# Reading substitutions in a minibinder against YbeY

The target is the Mycoplasma endoribonuclease YbeY, possibly a single domain of it.

Target sequence: MHLSILNPLSYPLPPTLYDRLEVIYAHLKERFLIPDCEVELAIVHEEEIRRLNATYRNQDKVTDVLSFPVKTESHESFLGAIYFCYSEVINRNEDFLSGFCYLFIHSFLHLLGYEHSEEMFSLQDEIFSKFF

Starting minibinder, 82 residues: NKEILKKLEQIYVILEFILEVHGAQLENLFKELEKAIKNGDSSPEEVEKLMRKFFRYAKLFLKLLALIQEEFEEVVEEAAKQ

Structure prediction before any mutation:
């Protein structure tokens, strides 16, 4: 099953990004026993992220990623959406490919209900190390 | 009262965002599909892949709209109880 990745402004991406994300996504589905899950990924401009961050987080500023989980009872296969700010991923990471993938793993755990904790950070680092 | 207005603003902002992002993506995919069909350089298999991709993104768009409608209905019901 393919990952739905929206890039409506056609930002330049590493040619291997989609393949790397699909491999990581397959691992996550297997590890958490959710083979039929669905997520939305979108790569968007900083102004869109700023607007969402202001409205949902009361923080009128840009961030690198935002996660929007959905209620699992209502839509058992759809976990939610992850929105990436292109410019902030570049600005906050020496390597775009690894930085984007790290943020994807981090955000996916949020969609599963993990909060920032030592457990979550250990888990995301473990998963990340399998692919980098 | 203020909480209901906050929830309505959230629904409005996410709806506008989803319409903009998915609208642009579907337009990009449609243009890509149109080019593949008109050029004749693309194999039937390549055209089929593009059609399936367009359909997948359109289904996701419709699913997101249904989720937003559910949230809106919940806010309306909450307001009616007050």
């Amino acid at each position: 099953m393919h990952l739905s990745i929206l890039n409506p402004l056609s930002y330049p991406l590493p040619p291997t990004l989609y393949d790397r994300l699909e491999v990581i996504y397959a691992h996550l589905k297997e590890r958490f026993l959710i083979p039929d899950c669905e997520v939305e990924l979108a790569i968007v401009h900083e102004e869109e992220i700023r607007r969402l961050n202001a409205t949902y987080r009361n923080q009128d500023k840009v961030t690198d990623v935002l996660s929007f989980p959905v209620k699992t009872e209502s839509h058992e296969s759809f976990l939610g959406a992850i929105y990436f700010c292109y410019s902030e991923v570049i600005n906050r990471n020496e390597d775009f490919l690894s930085g984007f993938c790290y943020l994807f793993i981090h955000s996916f755990l949020h969609l599963l209900g993990y909060e920032h904790s030592e457990e979550m950070f250990s888990l995301q680092d473990e998963i990340f190390s399998k692919f980098f | 009262n203020k909480e209901i207005l906050k929830k309505l603003e959230q629904i409005y902002v996410i709806l506008e965002f989803i319409l903009e992002v998915h609208g642009a993506q579907l337009e990009n995919l449609f243009k890509e599909l149109e080019k593949a069909i008109k050029n004749g350089d693309s194999s039937p298999e390549e055209v089929e892949k593009l059609m399936r991709k367009f359909f997948r993104y359109a289904k996701l768009f419709l699913k997101l709209l249904a989720l937003i409608q559910e949230e809106f209905e919940e806010v309306v019901e909450e307001a009616a109880k007050q």

The target's site spans a helical face (E48, R51, L52, T55, Y56), strand residues (including L6, E40, V44, F68 and Y83) and loops (including P8, E38 and F78). The binder meets it with two helices.

Structures and outcomes here are computed, not measured, with each effect reflecting how a prediction model rates the interface. Every round makes substitutions in the binder and is compared with the template, the best design up to that point.

## Round 1

Q: What follows from F17Y + L60Y, one substitution in each helix?

A: Predicted affinity is far lower, and the model cannot place the binder reliably. In the template, binder F17 lies against target V44, E48, L52 and Y83, and binder L60 against target E40 and F78. Burying a new hydroxyl may be costly at either position.

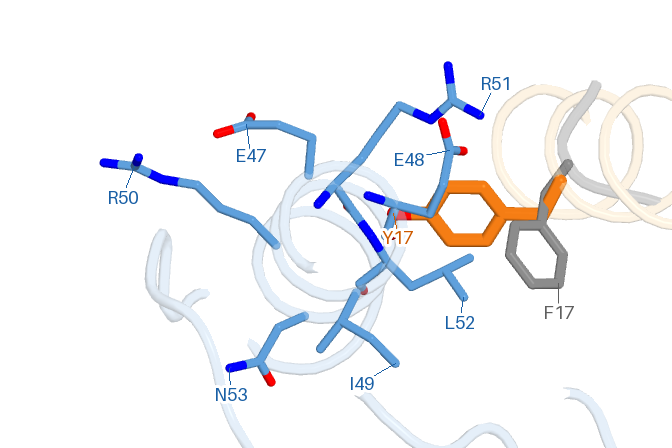
F17Y overlaid on the earlier pose near target E48, R51 and L52, with the old side chain gray, the new one orange and the target blue. Throughout, dashed lines are the polar contacts of just the one model drawn; the text follows the consensus of the predictions, so the two can differ.

## Round 2

Q: How does Q10N + F17H, both in helix 1, fare?

A: It has far lower predicted affinity and an uncertain pose. Binder Q10 had touched target T55 and Y56. Asparagine shortens that reach, while histidine makes position 17 more polar; either could be responsible.

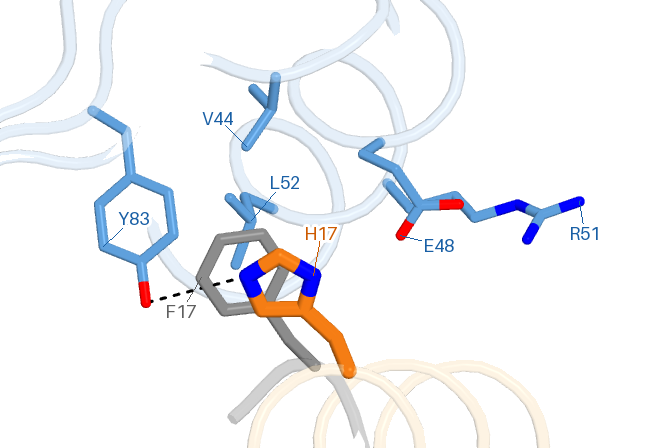
F17H with target V44, E48, L52 and Y83.

## Round 3

Q: What does F17R do by itself?

A: Predicted affinity is far lower, with no dependable binding arrangement. Although target E48 offers an opposite charge nearby, the patch around target V44 and L52 probably needs a nonpolar partner.

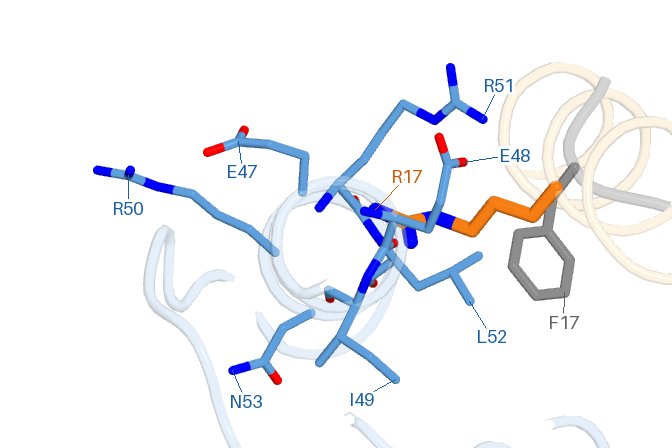
F17R overlaid on the earlier pose near target E48, R51 and L52.

## Round 4

Q: What is the effect of Y57F + L60V in helix 2?

A: The pair gives far lower predicted affinity. Binder F57 still covers target S4, I5 and L6, but lacks the hydroxyl for a hydrogen bond to the I5 backbone. The shorter V60 keeps target E40 and loses F78, which binder K63 also stops touching. Both losses may matter.

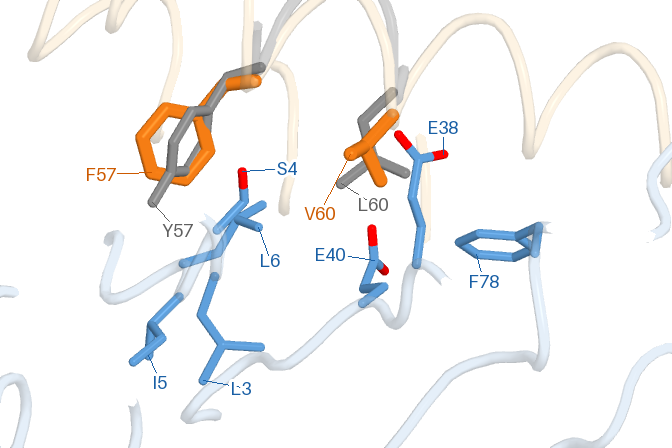
Y57F + L60V with target S4, I5, L6, E40 and F78.

## Round 5

Q: How does I14V + Y57F compare with the template?

A: Its predicted affinity is far lower, and its placement is unreliable. Valine trims the binder side chain that rested on target Y56, and the hydroxyl at position 57 is again absent. Their effects cannot be separated.

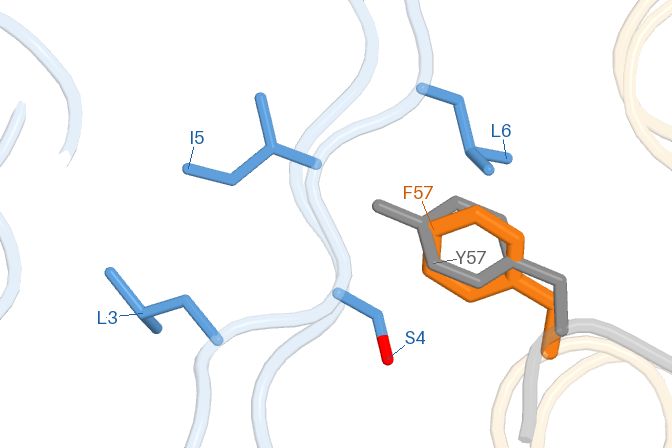
Y57F beside target S4, I5 and L6.

## Round 6

Q: What happens with Q25R + Y57R?

A: Predicted affinity is far lower, and no convincing pose emerges. Binder Q25 and Y57 both touched target L6 and hydrogen-bonded to the target backbone, at N7 and I5 respectively. Long, charged arginines may fit this stretch poorly.

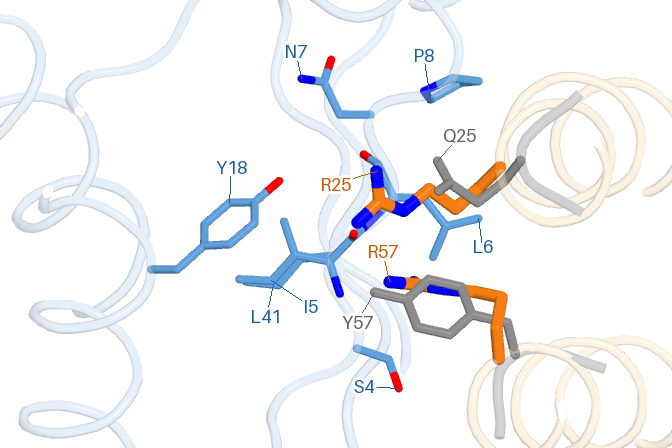
Q25R + Y57R overlaid on the earlier pose near target I5, L6, N7 and P8.

## Round 7

Q: What comes of V13A in helix 1?

A: The result is far lower predicted affinity, with the binder's position in doubt. Binder V13 sat against target R51 and T55. Alanine likely leaves a gap, suggesting that even this small nonpolar contact matters.

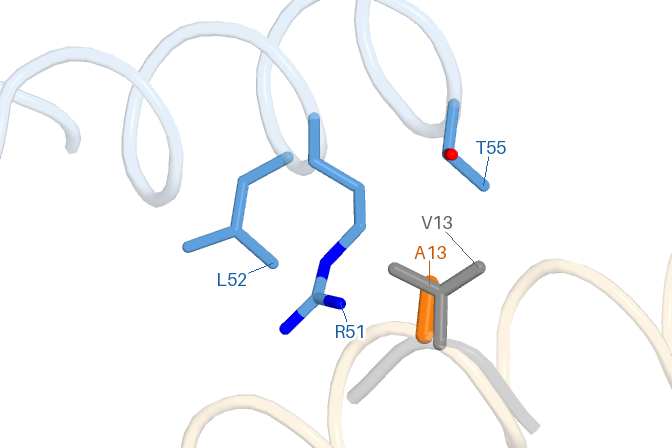
V13A overlaid on the earlier pose near target R51, L52 and T55.

## Round 8

Q: Where does K6N + F17Y leave the design?

A: At far lower predicted affinity, without a trustworthy pose. Binder K6 only grazed target N58, whereas F17 was well surrounded. Tyrosine at 17, shared with round 1, is the likelier cause, though neither round isolates it.

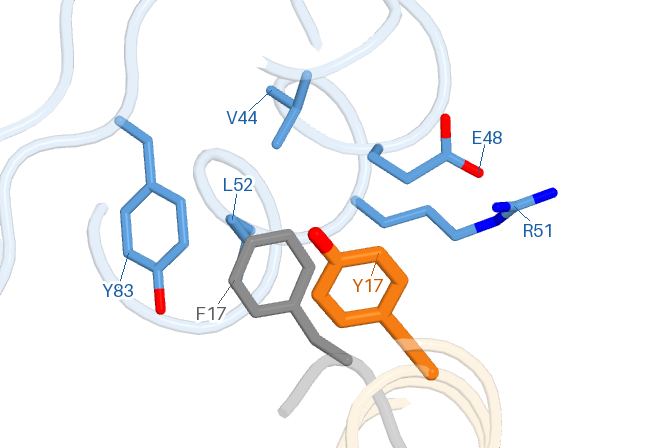
F17Y with target V44, E48, L52 and Y83.

## Round 9

Q: What does H22K in helix 1 bring?

A: Predicted affinity is far lower, and the model settles on no clear arrangement. Binder H22 touched target L6 and hydrogen-bonded to target E40. Lysine complements E40 in charge, but its flexible chain may not replace the ring's fit.

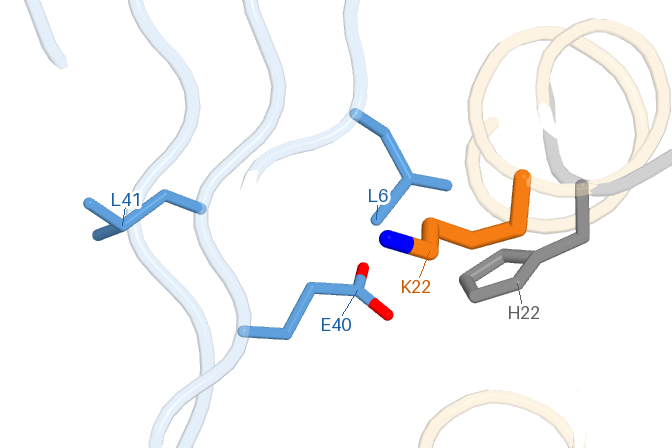
H22K overlaid on the earlier pose near target L6 and E40.

## Round 10

Q: How does F17I + Y57F turn out?

A: Predicted affinity is lower. Binder I17 touches target R51 and L52, giving up V44, E48 and Y83, while binder F57 again lacks the bond to target I5. Binder L67 gains contact with target V70, but the template stays.

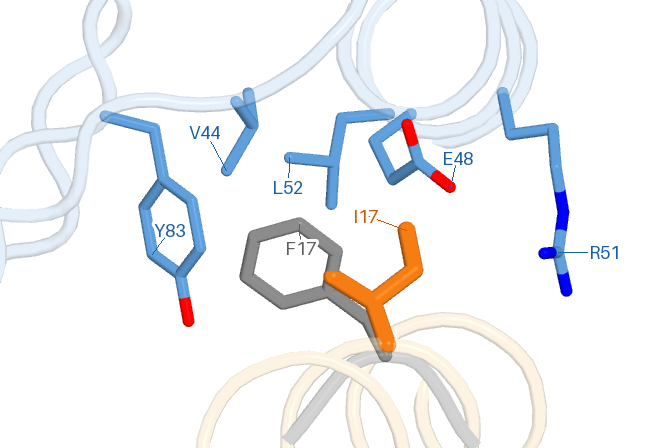
F17I with target V44, E48, R51, L52 and Y83.

## Round 11

Q: What is the effect of A66K + L67I in helix 2?

A: Predicted affinity is higher, and both substitutions enter the template. Binder K66 reaches target H75, where alanine had no lasting contact. Binder I67 keeps leucine's partners, target H75 and F78. The added reach or a subtler change in fit could explain the gain.

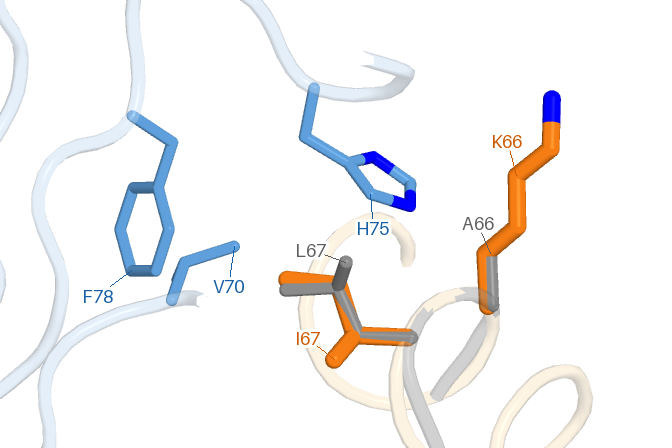
A66K + L67I with target V70, H75 and F78.

## Round 12

Q: What does L64R in helix 2 do?

A: Predicted affinity is essentially unchanged, so the template stays. Binder R64 retains target F78 and adds a salt bridge to E40 and a hydrogen bond to Y83. Elsewhere, binder E70 gains a bond to target T72, but binder K6 loses one to target N58 and binder L60 leaves target F78. These changes may cancel.

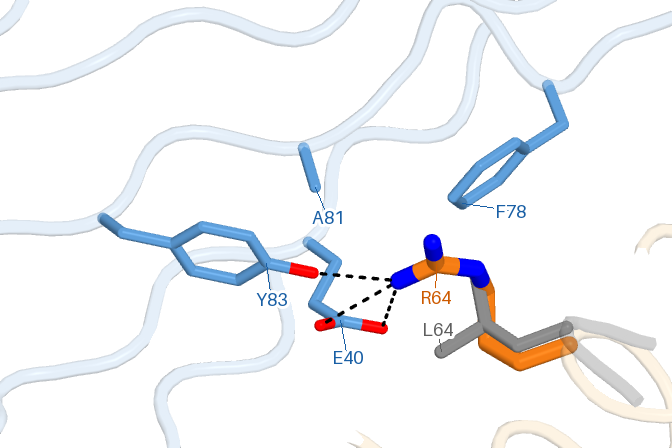
L64R with target E40, F78 and Y83.

## Round 13

Q: How does K63I in helix 2 fare?

A: Far lower predicted affinity results, with no reliable placement. Binder K63 formed a salt bridge with target E38 while lying against F78. Isoleucine cannot pair with that charge, a plausible reason for the drop.

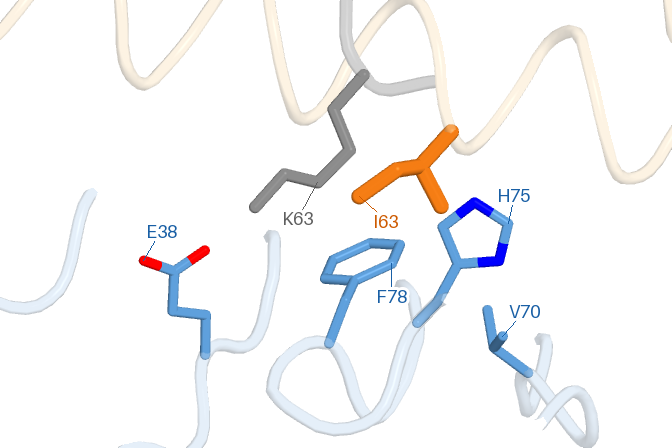
K63I with target E38, H75 and F78.

## Round 14

Q: What follows from Q10R + R56E?

A: Predicted affinity is far lower, and the pose is uncertain. Binder Q10 had hydrogen bonds with target T55 and Y56, while binder R56 merely brushed target L3 and S4. Disturbing those bonds seems the simpler explanation, but the charge reversal may contribute.

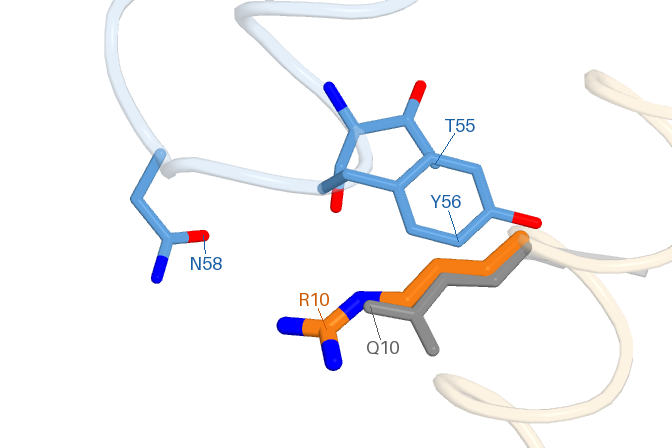
Q10R overlaid on the earlier pose near target T55, Y56 and N58.

## Round 15

Q: What happens with H22Y?

A: This variant has lower predicted affinity. Binder Y22 preserves the contact with target L6 and the bond to E40, but binder Y57 no longer rests against target I5. A ring seems better tolerated than lysine, though this larger one may disturb nearby packing.

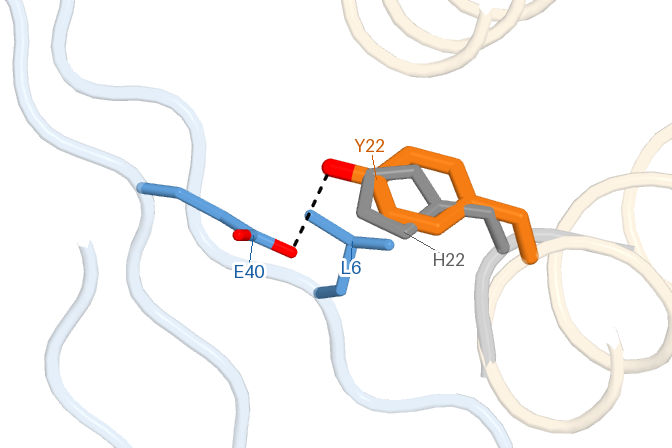
H22Y with target L6 and E40.

## Round 16

Q: What comes of I14M in helix 1?

A: It gives higher predicted affinity and is carried forward. Binder I14 touched only target Y56; methionine also reaches L52, F68 and Y83. Its longer, unbranched chain appears to fill an aromatic-rich pocket that isoleucine left open.

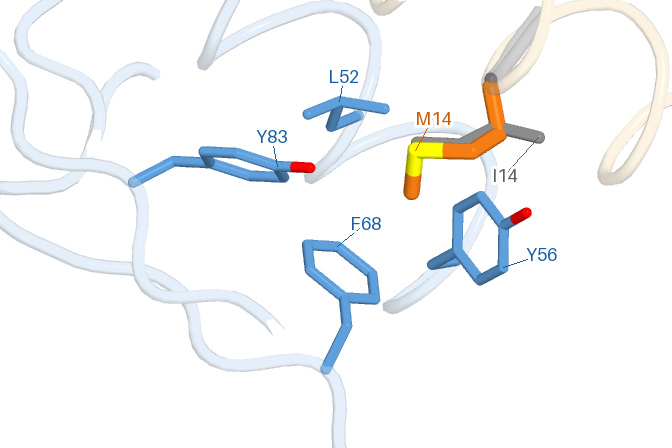
I14M with target L52, Y56, F68 and Y83.

## Round 17

Q: How does M14R + E74R compare with the template?

A: Predicted affinity is lower. Binder R14 stays against target Y56, F68 and Y83, bonds to Y83 and pairs with E40, but loses L52. Binder R74 gives up glutamate's salt bridge with target K71 and only skims T72. That loss, or burying a charge at 14, may outweigh the new bonds.

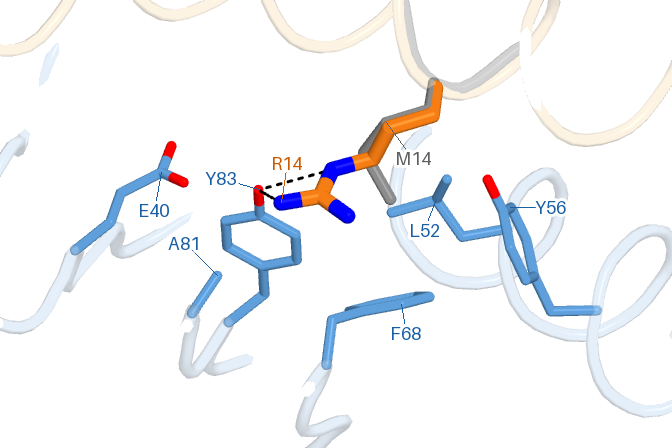
M14R with target E40, L52, Y56, F68 and Y83.

## Round 18

Q: What is the effect of F17I + L64R?

A: Predicted affinity is higher, and the template takes both. Binder I17 contacts target E48, L52 and Y83, losing V44, while binder R64 pairs with target E40 and bonds to Y83. Binder A24 gains target P8, and binder H22 loses some contact with target E40. Neither substitution helped in its earlier setting, so the gain may depend on their combination or on the binder's M14.

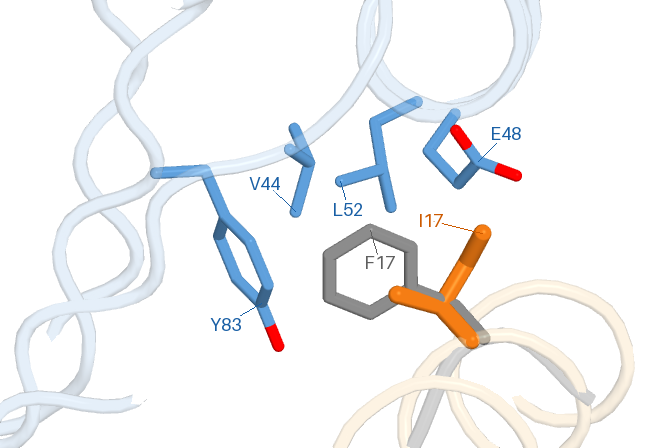
F17I with target V44, E48, L52 and Y83.

## Round 19

Q: What does Q25V in helix 1 do?

A: Predicted affinity is far lower, and the binder shifts. Binder V25 touches target P8, losing glutamine's contact with L6 and bond to the N7 backbone. Binder Q10 also loses its bonds to target T55 and Y56. New contacts, including a salt bridge from binder K7 to target E73, apparently cannot compensate, suggesting that Q25 helps hold helix 1 in place.

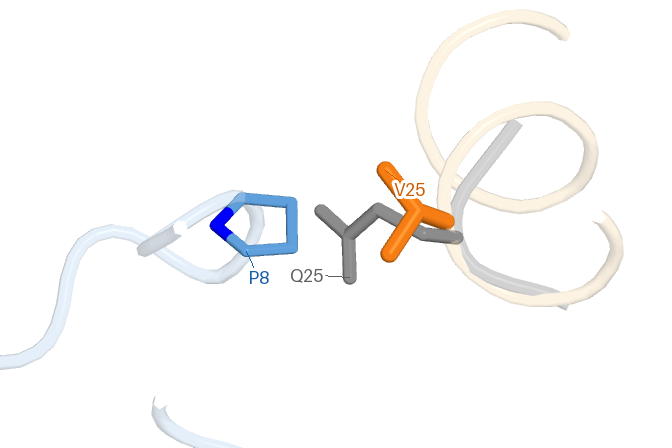
Q25V near target P8, with the old binder overlaid on the new pose.

## The final design

The best design is the one from round 18, carrying I14M + F17I + L64R + A66K + L67I. Its predicted affinity is far higher than the starting design's, and its interface is modelled with confidence.

Final sequence: NKEILKKLEQIYVMLEIILEVHGAQLENLFKELEKAIKNGDSSPEEVEKLMRKFFRYAKLFLKRLKIIQEEFEEVVEEAAKQ

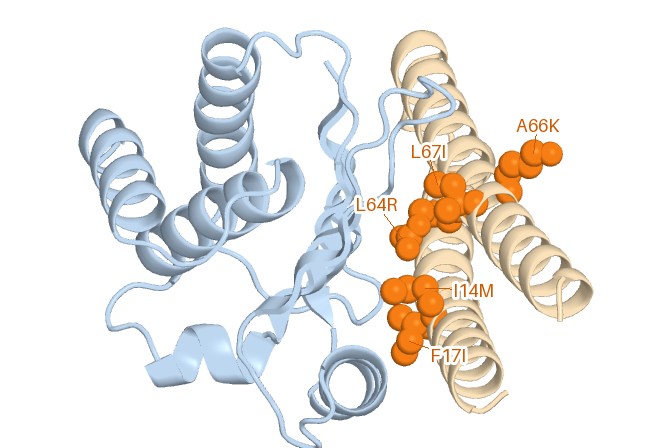
The final complex, with the target pale blue, the binder pale orange and the substituted side chains as orange spheres.

## What this target wants

On binder helix 1, the predictions favor a nonpolar center: valine at 13 against target R51 and T55, methionine at 14 reaching target L52, Y56, F68 and Y83, and phenylalanine or, in the final setting, isoleucine at 17.

Around that center, they favor precisely placed hydrogen bonds. Binder Q10 engages target T55 and Y56, binder H22 engages target E40, and binder Q25 and Y57 bond to the target backbone at N7 and I5. The evidence for Q10 and Y57 comes only from paired substitutions.

On helix 2, they favor positive side chains facing the target's acids: K63 at target E38 and, in combination, R64 at target E40. Binder K66 and I67 help as a pair, although only I67 keeps steady contacts in the final model, with target V70 and F78.

The predictions argue against polar or charged residues at binder position 17, shrinking V13, replacing H22 with lysine or tyrosine, and removing the polar ends of Q25, Y57 or K63. An extra salt bridge alone does not assure higher predicted affinity; the surrounding fit appears to matter as much.